Side-chain replacements in a nanobody against EsaB

The target was protein EsaB from Chromobacterium.

Target sequence: MSKAFDPAQTLRWLSRRLASPQWSQGGLALEGALGERPARARRFDDGPTLALRLEAGEDDARRVCLSLAATEEALDDAAYLAGGRLWLLRRYPPCLTETELELLLKQQLALAQLLERKPEGQAAARPLPGSYA

Starting nanobody, numbered sequentially along the chain: QVQLQESGGGLVQAGGSLRLSCAASGSISSNDGLGWYRQAPGKQRELVAVIVGTFTLYADSVKGRFTISRDNAKNTVYLQMDSLRPEDTAVYYCNAILGVDFTGDYWGQGTQVTVSS

Structure prediction before any mutation:
């Protein structure tokens, strides 16, 4: 049987996968980076939240919000502006196995990549990595 | 370590169809992210489609025309491309994202798709 995580266990699981993890608010808030992407998590009894910073700013807000609203797979995800950058927020279920958590997180990361892509005249959000053995 | 090999690219007339395949070797689970990107001449690489478990996501430009799927028994992801347009002309790359820290970010060598008018 896969072990289910409550919200506190979910944040602890995340903290082991974040670069430079920092706890605050008495363990109710966690910040760090998933790869190069800044991330913020909050603990709530009805499910933790995770916000991922987009490489998109105030000038992109209309485009991002329209794309998010048009994406049926985005469930109840939301975008908000903080510090001149848009963030993609998802509330996670309060009881998740590790496998379910990984699945939902990878989905949120894929959505973040889609939303920050600009249609014209902008550099790619992520350049092609080099090929190595 | 994971190796990805694309196939199925080629020349096709507008309105036609192609099916791309990407065979993965190594340790890929059904919950890892697999996807397709494309890069047209003079343009930046863009996401086309991604599949994670049963979750699929498509770029707006291909919704309704392209379908991503995977066969876990063959460790292969597919991109069915229908109603092709000349603007779909690009090199298509298979991508696999393993783990949540993204240290397992793997790319294939790419396959050319050319759509003639």
């Amino acid at each position: 049987m896969s072990k289910a995580f409550d919200p506190a266990q979910t944040l602890r699981w995340l903290s082991r996968r974040l670069a430079s993890p920092q706890w605050s608010q008495g363990g109710l808030a966690l910040e760090g980076a998933l790869g190069e992407r800044p991330a913020r998590a909050r603990r709530f009894d009805d499910g933790p939240t995770l916000a991922l910073r987009l490489e998109a700013g105030e000038d992109d807000a209309r485009r991002v919000c329209l794309s998010l609203a048009a994406t049926e797979e985005a469930l109840d995800d939301a975008a908000y502006l903080a510090g001149g950058r848009l963030w993609l927020l998802r509330r996670y279920p309060p009881c998740l196995t590790e496998t379910e958590l990984e699945l939902l997180l990878k989905q949120q990361l894929a959505l973040a990549q889609l939303l920050e892509r600009k249609p014209e005249g902008q550099a790619a959000a992520r350049p092609l990595p080099g090929s190595y053995a | 370590q994971v190796q990805l090999q694309e196939s199925g690219g080629g020349l096709v007339q507008a309105g036609g169809s192609l099916r791309l395949s990407c065979a993965a070797s190594g340790s890929i689970s059904s919950n890892d992210g697999l996807g397709w990107y494309r890069q047209a001449p003079g343009k930046q690489r863009e996401l086309v489609a991604v599949i994670v478990g049963t979750f699929t996501l498509y770029a707006d430009s291909v919704k309704g025309r392209f379908t991503i799927s995977r066969d876990n028994a063959k460790n292969t992801v597919y991109l069915q491309m229908d109603s092709l347009r000349p603007e779909d002309t690009a090199v298509y790359y298979c991508n696999a994202i393993l783990g949540v820290d993204f240290t397992g970010d793997y790319w294939g060598q790419g396959t050319q798709v050319t759509v003639s008018s």

All structures and binding effects described here were computed, not measured.

Step 1. V100I yielded a binder predicted to grip the target about as firmly as the starting design. The start had no reliable modelled pose, so there were no valine contacts to compare. Isoleucine at this CDR3 position lay against target W13, R17 and L105, but with no evident benefit, and the start remained the working design.

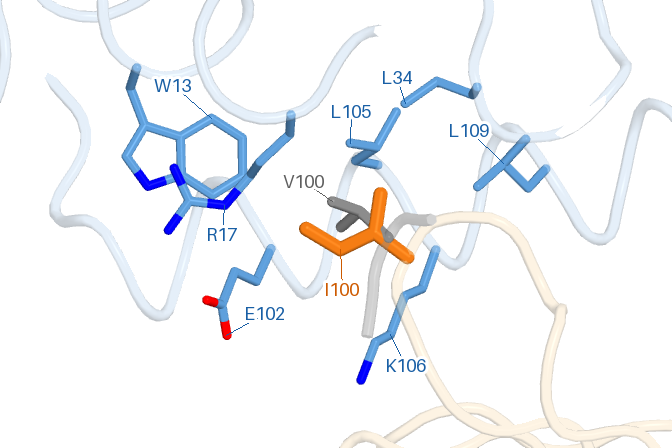
V100I near target W13, R17 and L105, with the old side chain gray, the new one orange and target residues blue. Here and below, any dashes link polar atoms that lie close in one sampled model; the text counts only contacts that most of the models share.

Step 2. F55M, in CDR2, improved predicted affinity for the target. The phenylalanine version could not be placed with confidence, whereas methionine rested against target E73 and Q107. A flexible, unbranched chain may have fitted between these polar residues more easily than a rigid ring. F55M entered the working design.

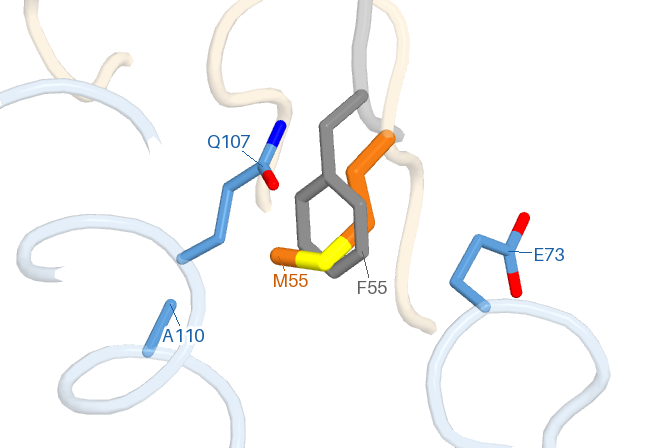
F55M beside target E73, Q107 and A110.

Step 3. With L98D present, the binder's hold was predicted to loosen. L98 in CDR3 had only grazed target K106, and the aspartate variant had no dependable pose despite the prospect of pairing opposite charges. So faint an original contact did not explain the loss. L98 was kept.

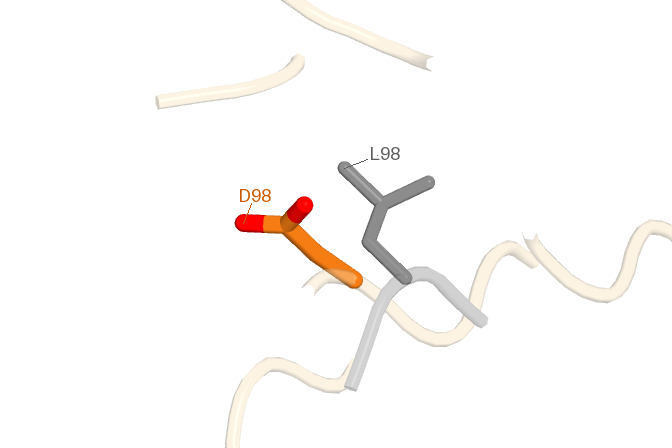
L98D, with no target residue near enough to be drawn.

Step 4. The outcome of G53N was a large loss of predicted binding. G53 in CDR2 had just reached target L103, and with asparagine the binder's placement became uncertain. The loop may have needed glycine's small size or backbone freedom, and G53 stayed.

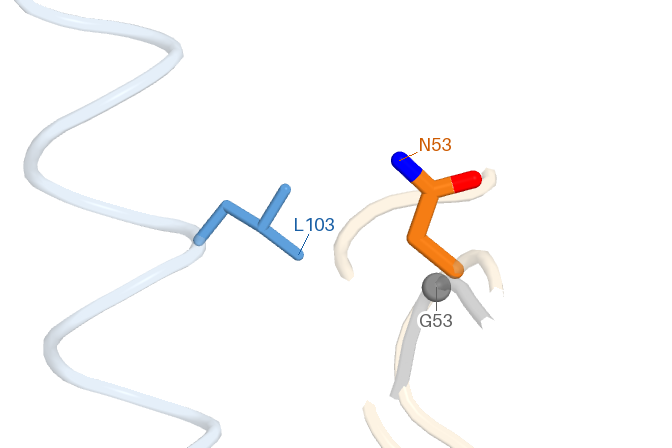
G53N next to target L103.

Step 5. With V100S installed, the nanobody was modelled as a superior binder. In the working design, valine had lain against target L105, K106 and L109, while serine only brushed target E102. Elsewhere, binder G99 gained a backbone hydrogen bond to target K106 and binder F102 gained packing against target L105, although binder R38 came near the like charge of target R117. A small polar residue, unlike valine or isoleucine, may have let the neighbouring CDR3 residues settle more favorably. V100S was carried forward.

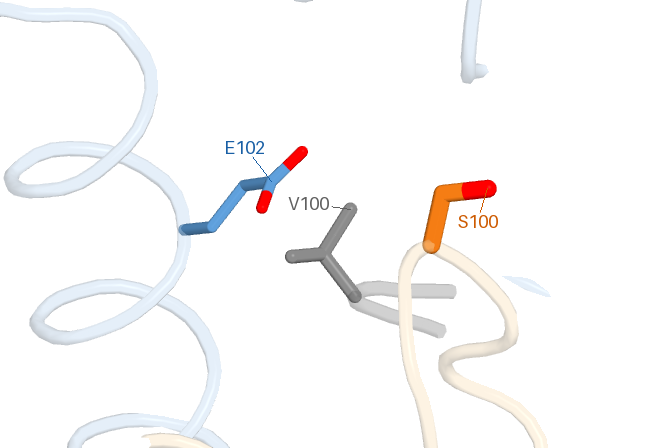
V100S near target E102, with the earlier binder laid onto the new pose.

Step 6. When F102I was applied, predicted binding weakened sharply. The CDR3 phenylalanine had nestled among target W13, L105, K106 and L109, and the isoleucine variant found no convincing pose. Hydrophobicity alone seemed insufficient on this patch, which probably suited a broad, flat ring. F102 was retained.

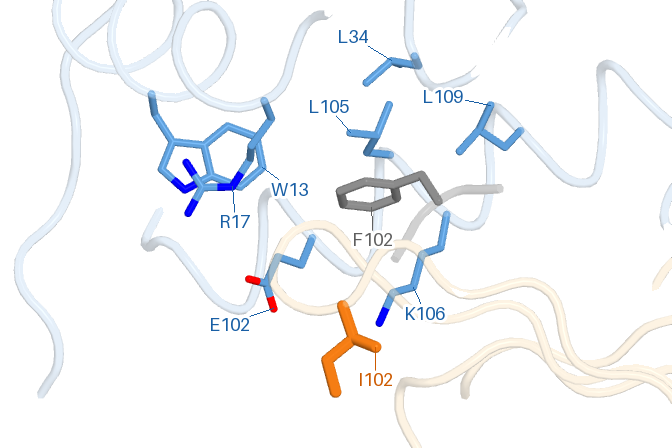
F102I laid onto the earlier design's pose, among target W13, L105, K106 and L109.

Step 7. L57F yielded a binder expected to grip far less firmly than the working design. L57 in CDR2 had fitted against target E73 and the nonpolar helix residues A110, L111 and L114. With phenylalanine no reliable complex emerged, perhaps because the ring was the wrong shape for that space. The replacement was dropped.

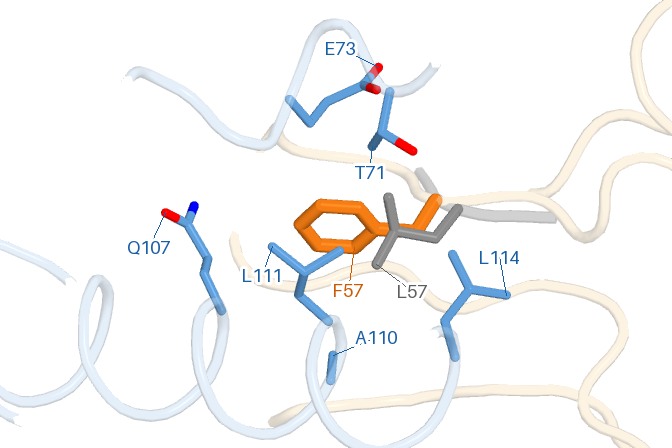
L57F facing target E73, A110, L111 and L114.

Step 8. L57D greatly weakened predicted affinity. Leucine's packing against target E73, A110, L111 and L114 gave way to an unresolved pose. Aspartate would have put a short, charged group on a mostly nonpolar surface beside the like charge of E73, a plausible cause of the loss. The working design was unchanged.

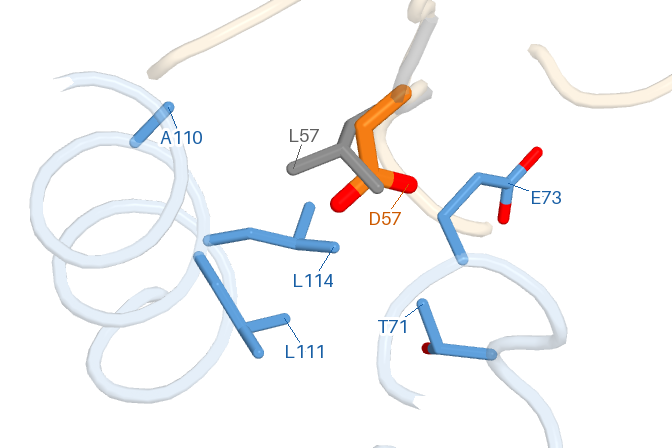
L57D laid onto the earlier design's pose, near target E73, A110, L111 and L114.

Step 9. With G53D present, the computed hold on the target loosened. Aspartate packed against target L103, which glycine had only skimmed, but binder V52 lost its backbone hydrogen bond to target Q107. Binder R38 also left the like charge of target R117, without rescuing the result. As with asparagine, adding a side chain may have disturbed CDR2, though the contacts did not show why aspartate cost less. Glycine was kept.

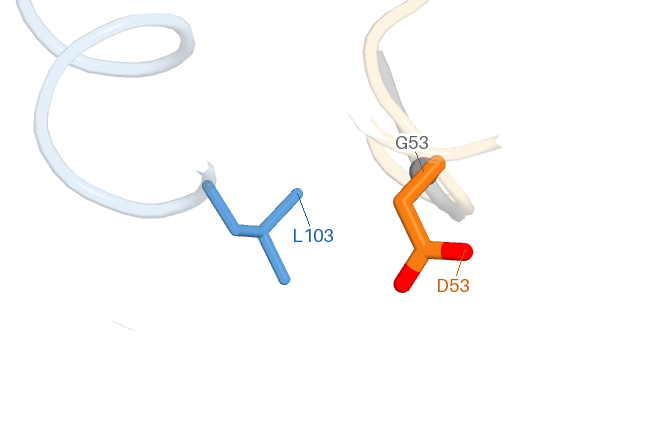
G53D next to target L103.

Step 10. The outcome of F102G was a steep fall in predicted binding. Removing the side chain took away the ring that had met target W13, L105, K106 and L109, and the binder could no longer be placed reliably. This supported the reading of F102 as an anchor, and it stayed.

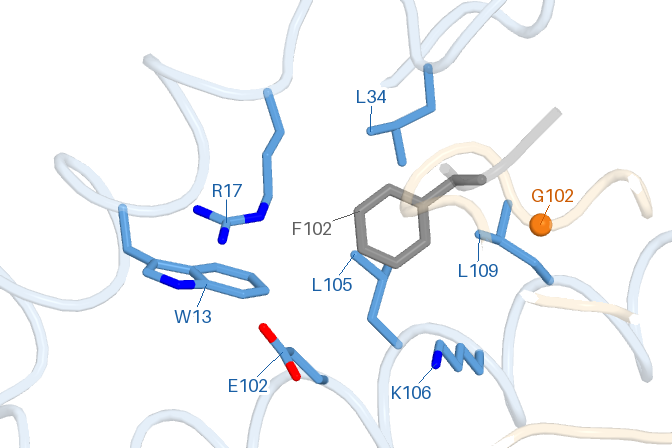
F102G amid target W13, L34, L105, K106 and L109.

Step 11. With G99A installed, the nanobody was predicted to be a far inferior binder. G99 in CDR3 had made a backbone hydrogen bond to target K106, while the alanine variant had no trustworthy pose. Even a methyl group may have crowded the loop or disfavored the backbone shape behind that bond. G99A was set aside.

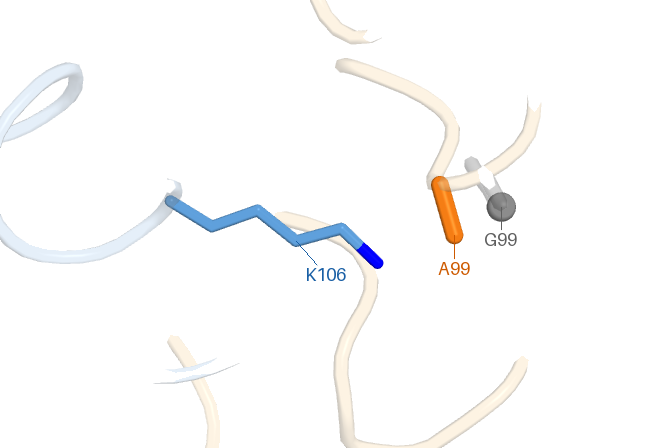
G99A beside target K106.

Step 12. When L57I was applied, modelled binding weakened greatly. Leucine had sat against target E73, A110, L111 and L114, but its isomer gave no well-defined complex. Isoleucine is equally large and also nonpolar, yet branches closer to the backbone. Together with L57F and L57D, this suggested that the site required leucine's particular shape, and L57 remained.

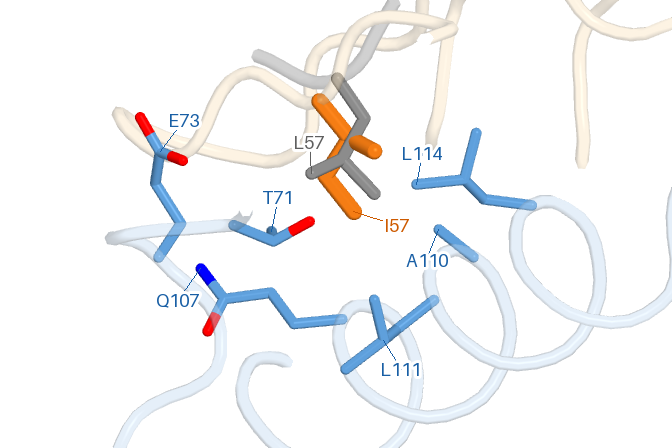
L57I facing target E73, A110, L111 and L114.

Step 13. L98Q yielded a binder predicted to grip less firmly than the working design. Glutamine, like leucine, made only glancing contact with target K106, but binder framework residue L47 lost its backbone hydrogen bond to target R117. The cost appeared indirect, possibly a change in CDR3 that shifted how the binder sat. The replacement was not kept.

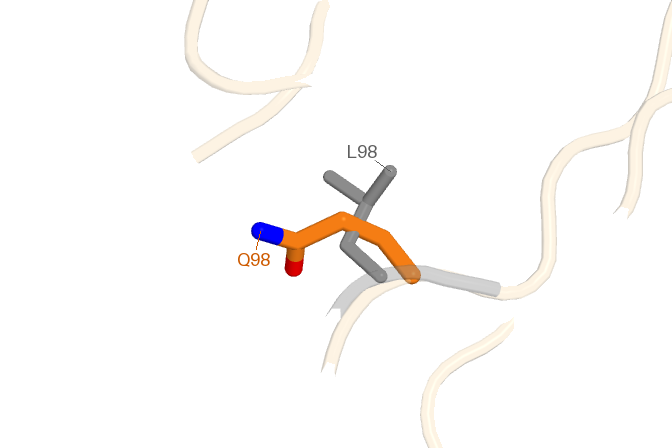
L98Q, with no target residue within drawing distance.

Step 14. V52Q severely reduced predicted affinity. V52 in CDR2 had pressed against target K106 and Q107 and made a backbone hydrogen bond to the latter. With glutamine the pose was uncertain, and the longer, polar chain may not have fitted so close to the target helix. Valine was retained.

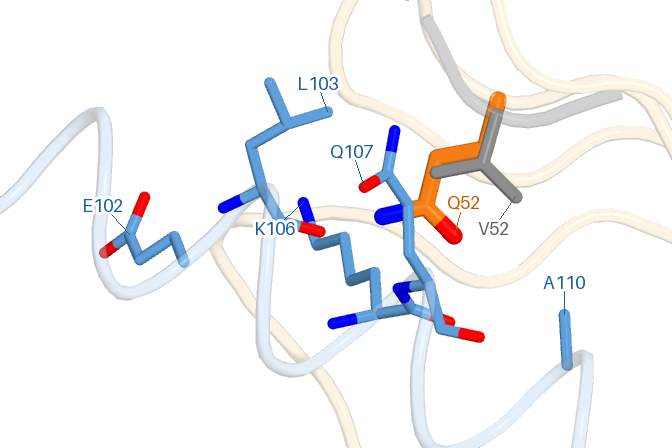
V52Q laid onto the earlier design's pose, near target L103, K106, Q107 and A110.

Step 15. With F102Y present, the binder's hold was expected to loosen. Tyrosine kept the contacts with target L105, K106 and L109 but met target R17 in place of W13. Farther away, target R117 lost its backbone hydrogen bond with binder L47, its packing with binder A59 and its like-charge approach to binder R38. The ring probably made this milder than F102I or F102G, while the hydroxyl may have displaced the binder. Phenylalanine stayed.

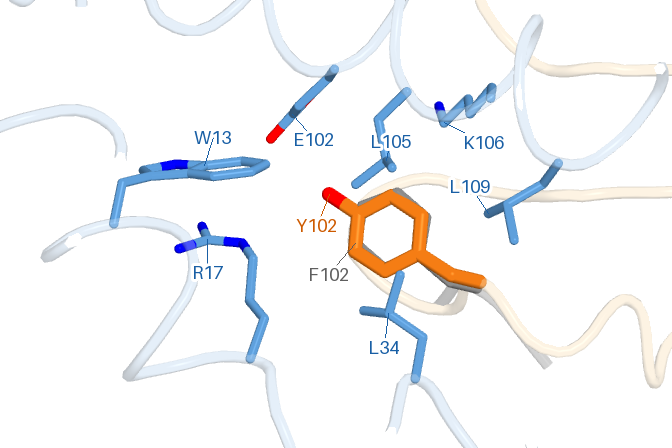
F102Y among target W13, R17, L105, K106 and L109.

Step 16. The outcome of G33L was a large gain in predicted binding. Glycine at this CDR1 position had scarcely reached target K106, whereas leucine lay across target K106, L109 and A110, probably filling a gap over the helix with nonpolar surface. Binder N31 gained a hydrogen bond to the backbone of target T99, and the backbones of binder F102 and target G35 formed another. Binder V52 gave up its backbone hydrogen bond to target Q107. G33L joined the working design.

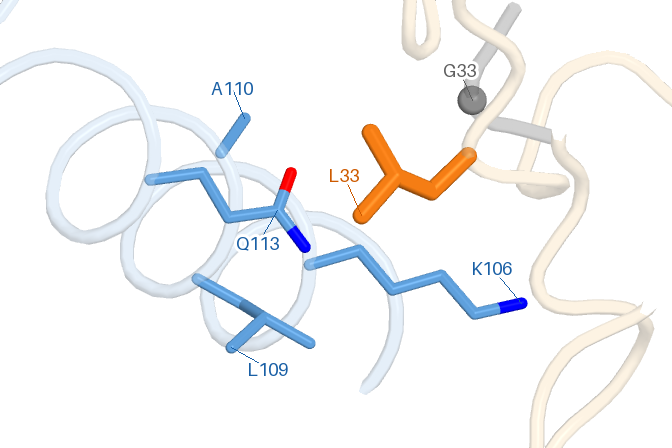
G33L beside target K106, L109, A110 and Q113.

Step 17. With L98R installed, the nanobody was modelled as a much poorer binder. Arginine touched target K106 as lightly as leucine had, and binder T103 gained contact with target G35. However, binder D32 lost its salt bridge to K106, and binder V50 and A59 lost their packing against target A110 and R117, respectively. Since acidic, neutral polar and basic replacements had all fared worse, leucine may have been supporting the shape of CDR3. L98R was discarded.

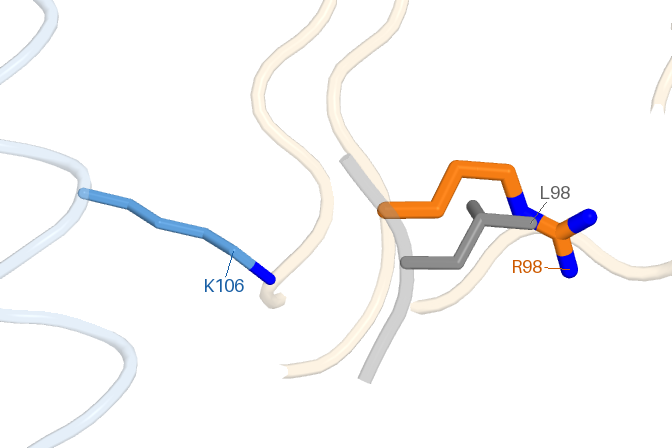
L98R near target K106.

The best design overall carried G33L/F55M/V100S. It was predicted to bind far better than the start, and its interface was modelled with confidence.

Final sequence: QVQLQESGGGLVQAGGSLRLSCAASGSISSNDLLGWYRQAPGKQRELVAVIVGTMTLYADSVKGRFTISRDNAKNTVYLQMDSLRPEDTAVYYCNAILGSDFTGDYWGQGTQVTVSS

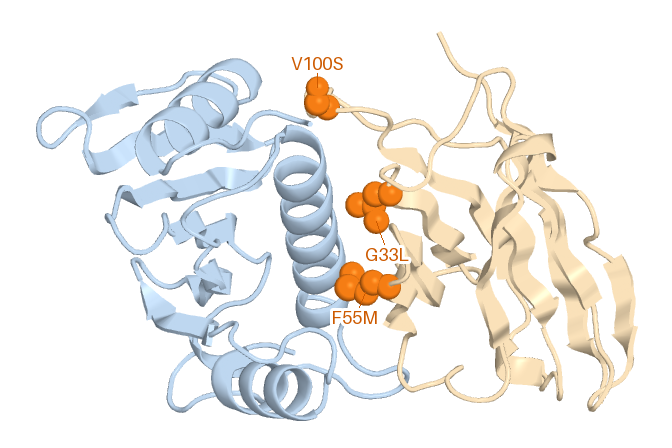
The final complex, with the target pale blue, the binder pale orange and the side chains of G33L/F55M/V100S as orange spheres.

The predictions favored a binder that covered the target helix from L103 to L114 with closely fitting nonpolar side chains. On the binder, that meant leucine at 33 over target K106, L109 and A110, compact valine at 52, flexible methionine at 55 beside target E73 and Q107, and leucine at 57 against target A110, L111 and L114. Phenylalanine was preferred at binder position 102, where it finally met target L34, L105, K106 and L109.

Polar contacts surrounded this core in the model. Target K106 formed a salt bridge with binder D32 and hydrogen bonds with the backbones of binder N31 and G99. In the binder framework, Y37 bonded to target Q113, R38 paired with target E120, and E46, L47 and S61 engaged target R117, though none of these framework positions was varied.

The predictions also favored glycine at binder positions 53 and 99, a small serine at 100 and leucine at 98, so light contact did not mean that a position was free to change. They argued against adding side chains at 53 or 99, introducing polar or charged residues at 52, 57 or 98, and making even the conservative-looking replacements L57I and F102Y.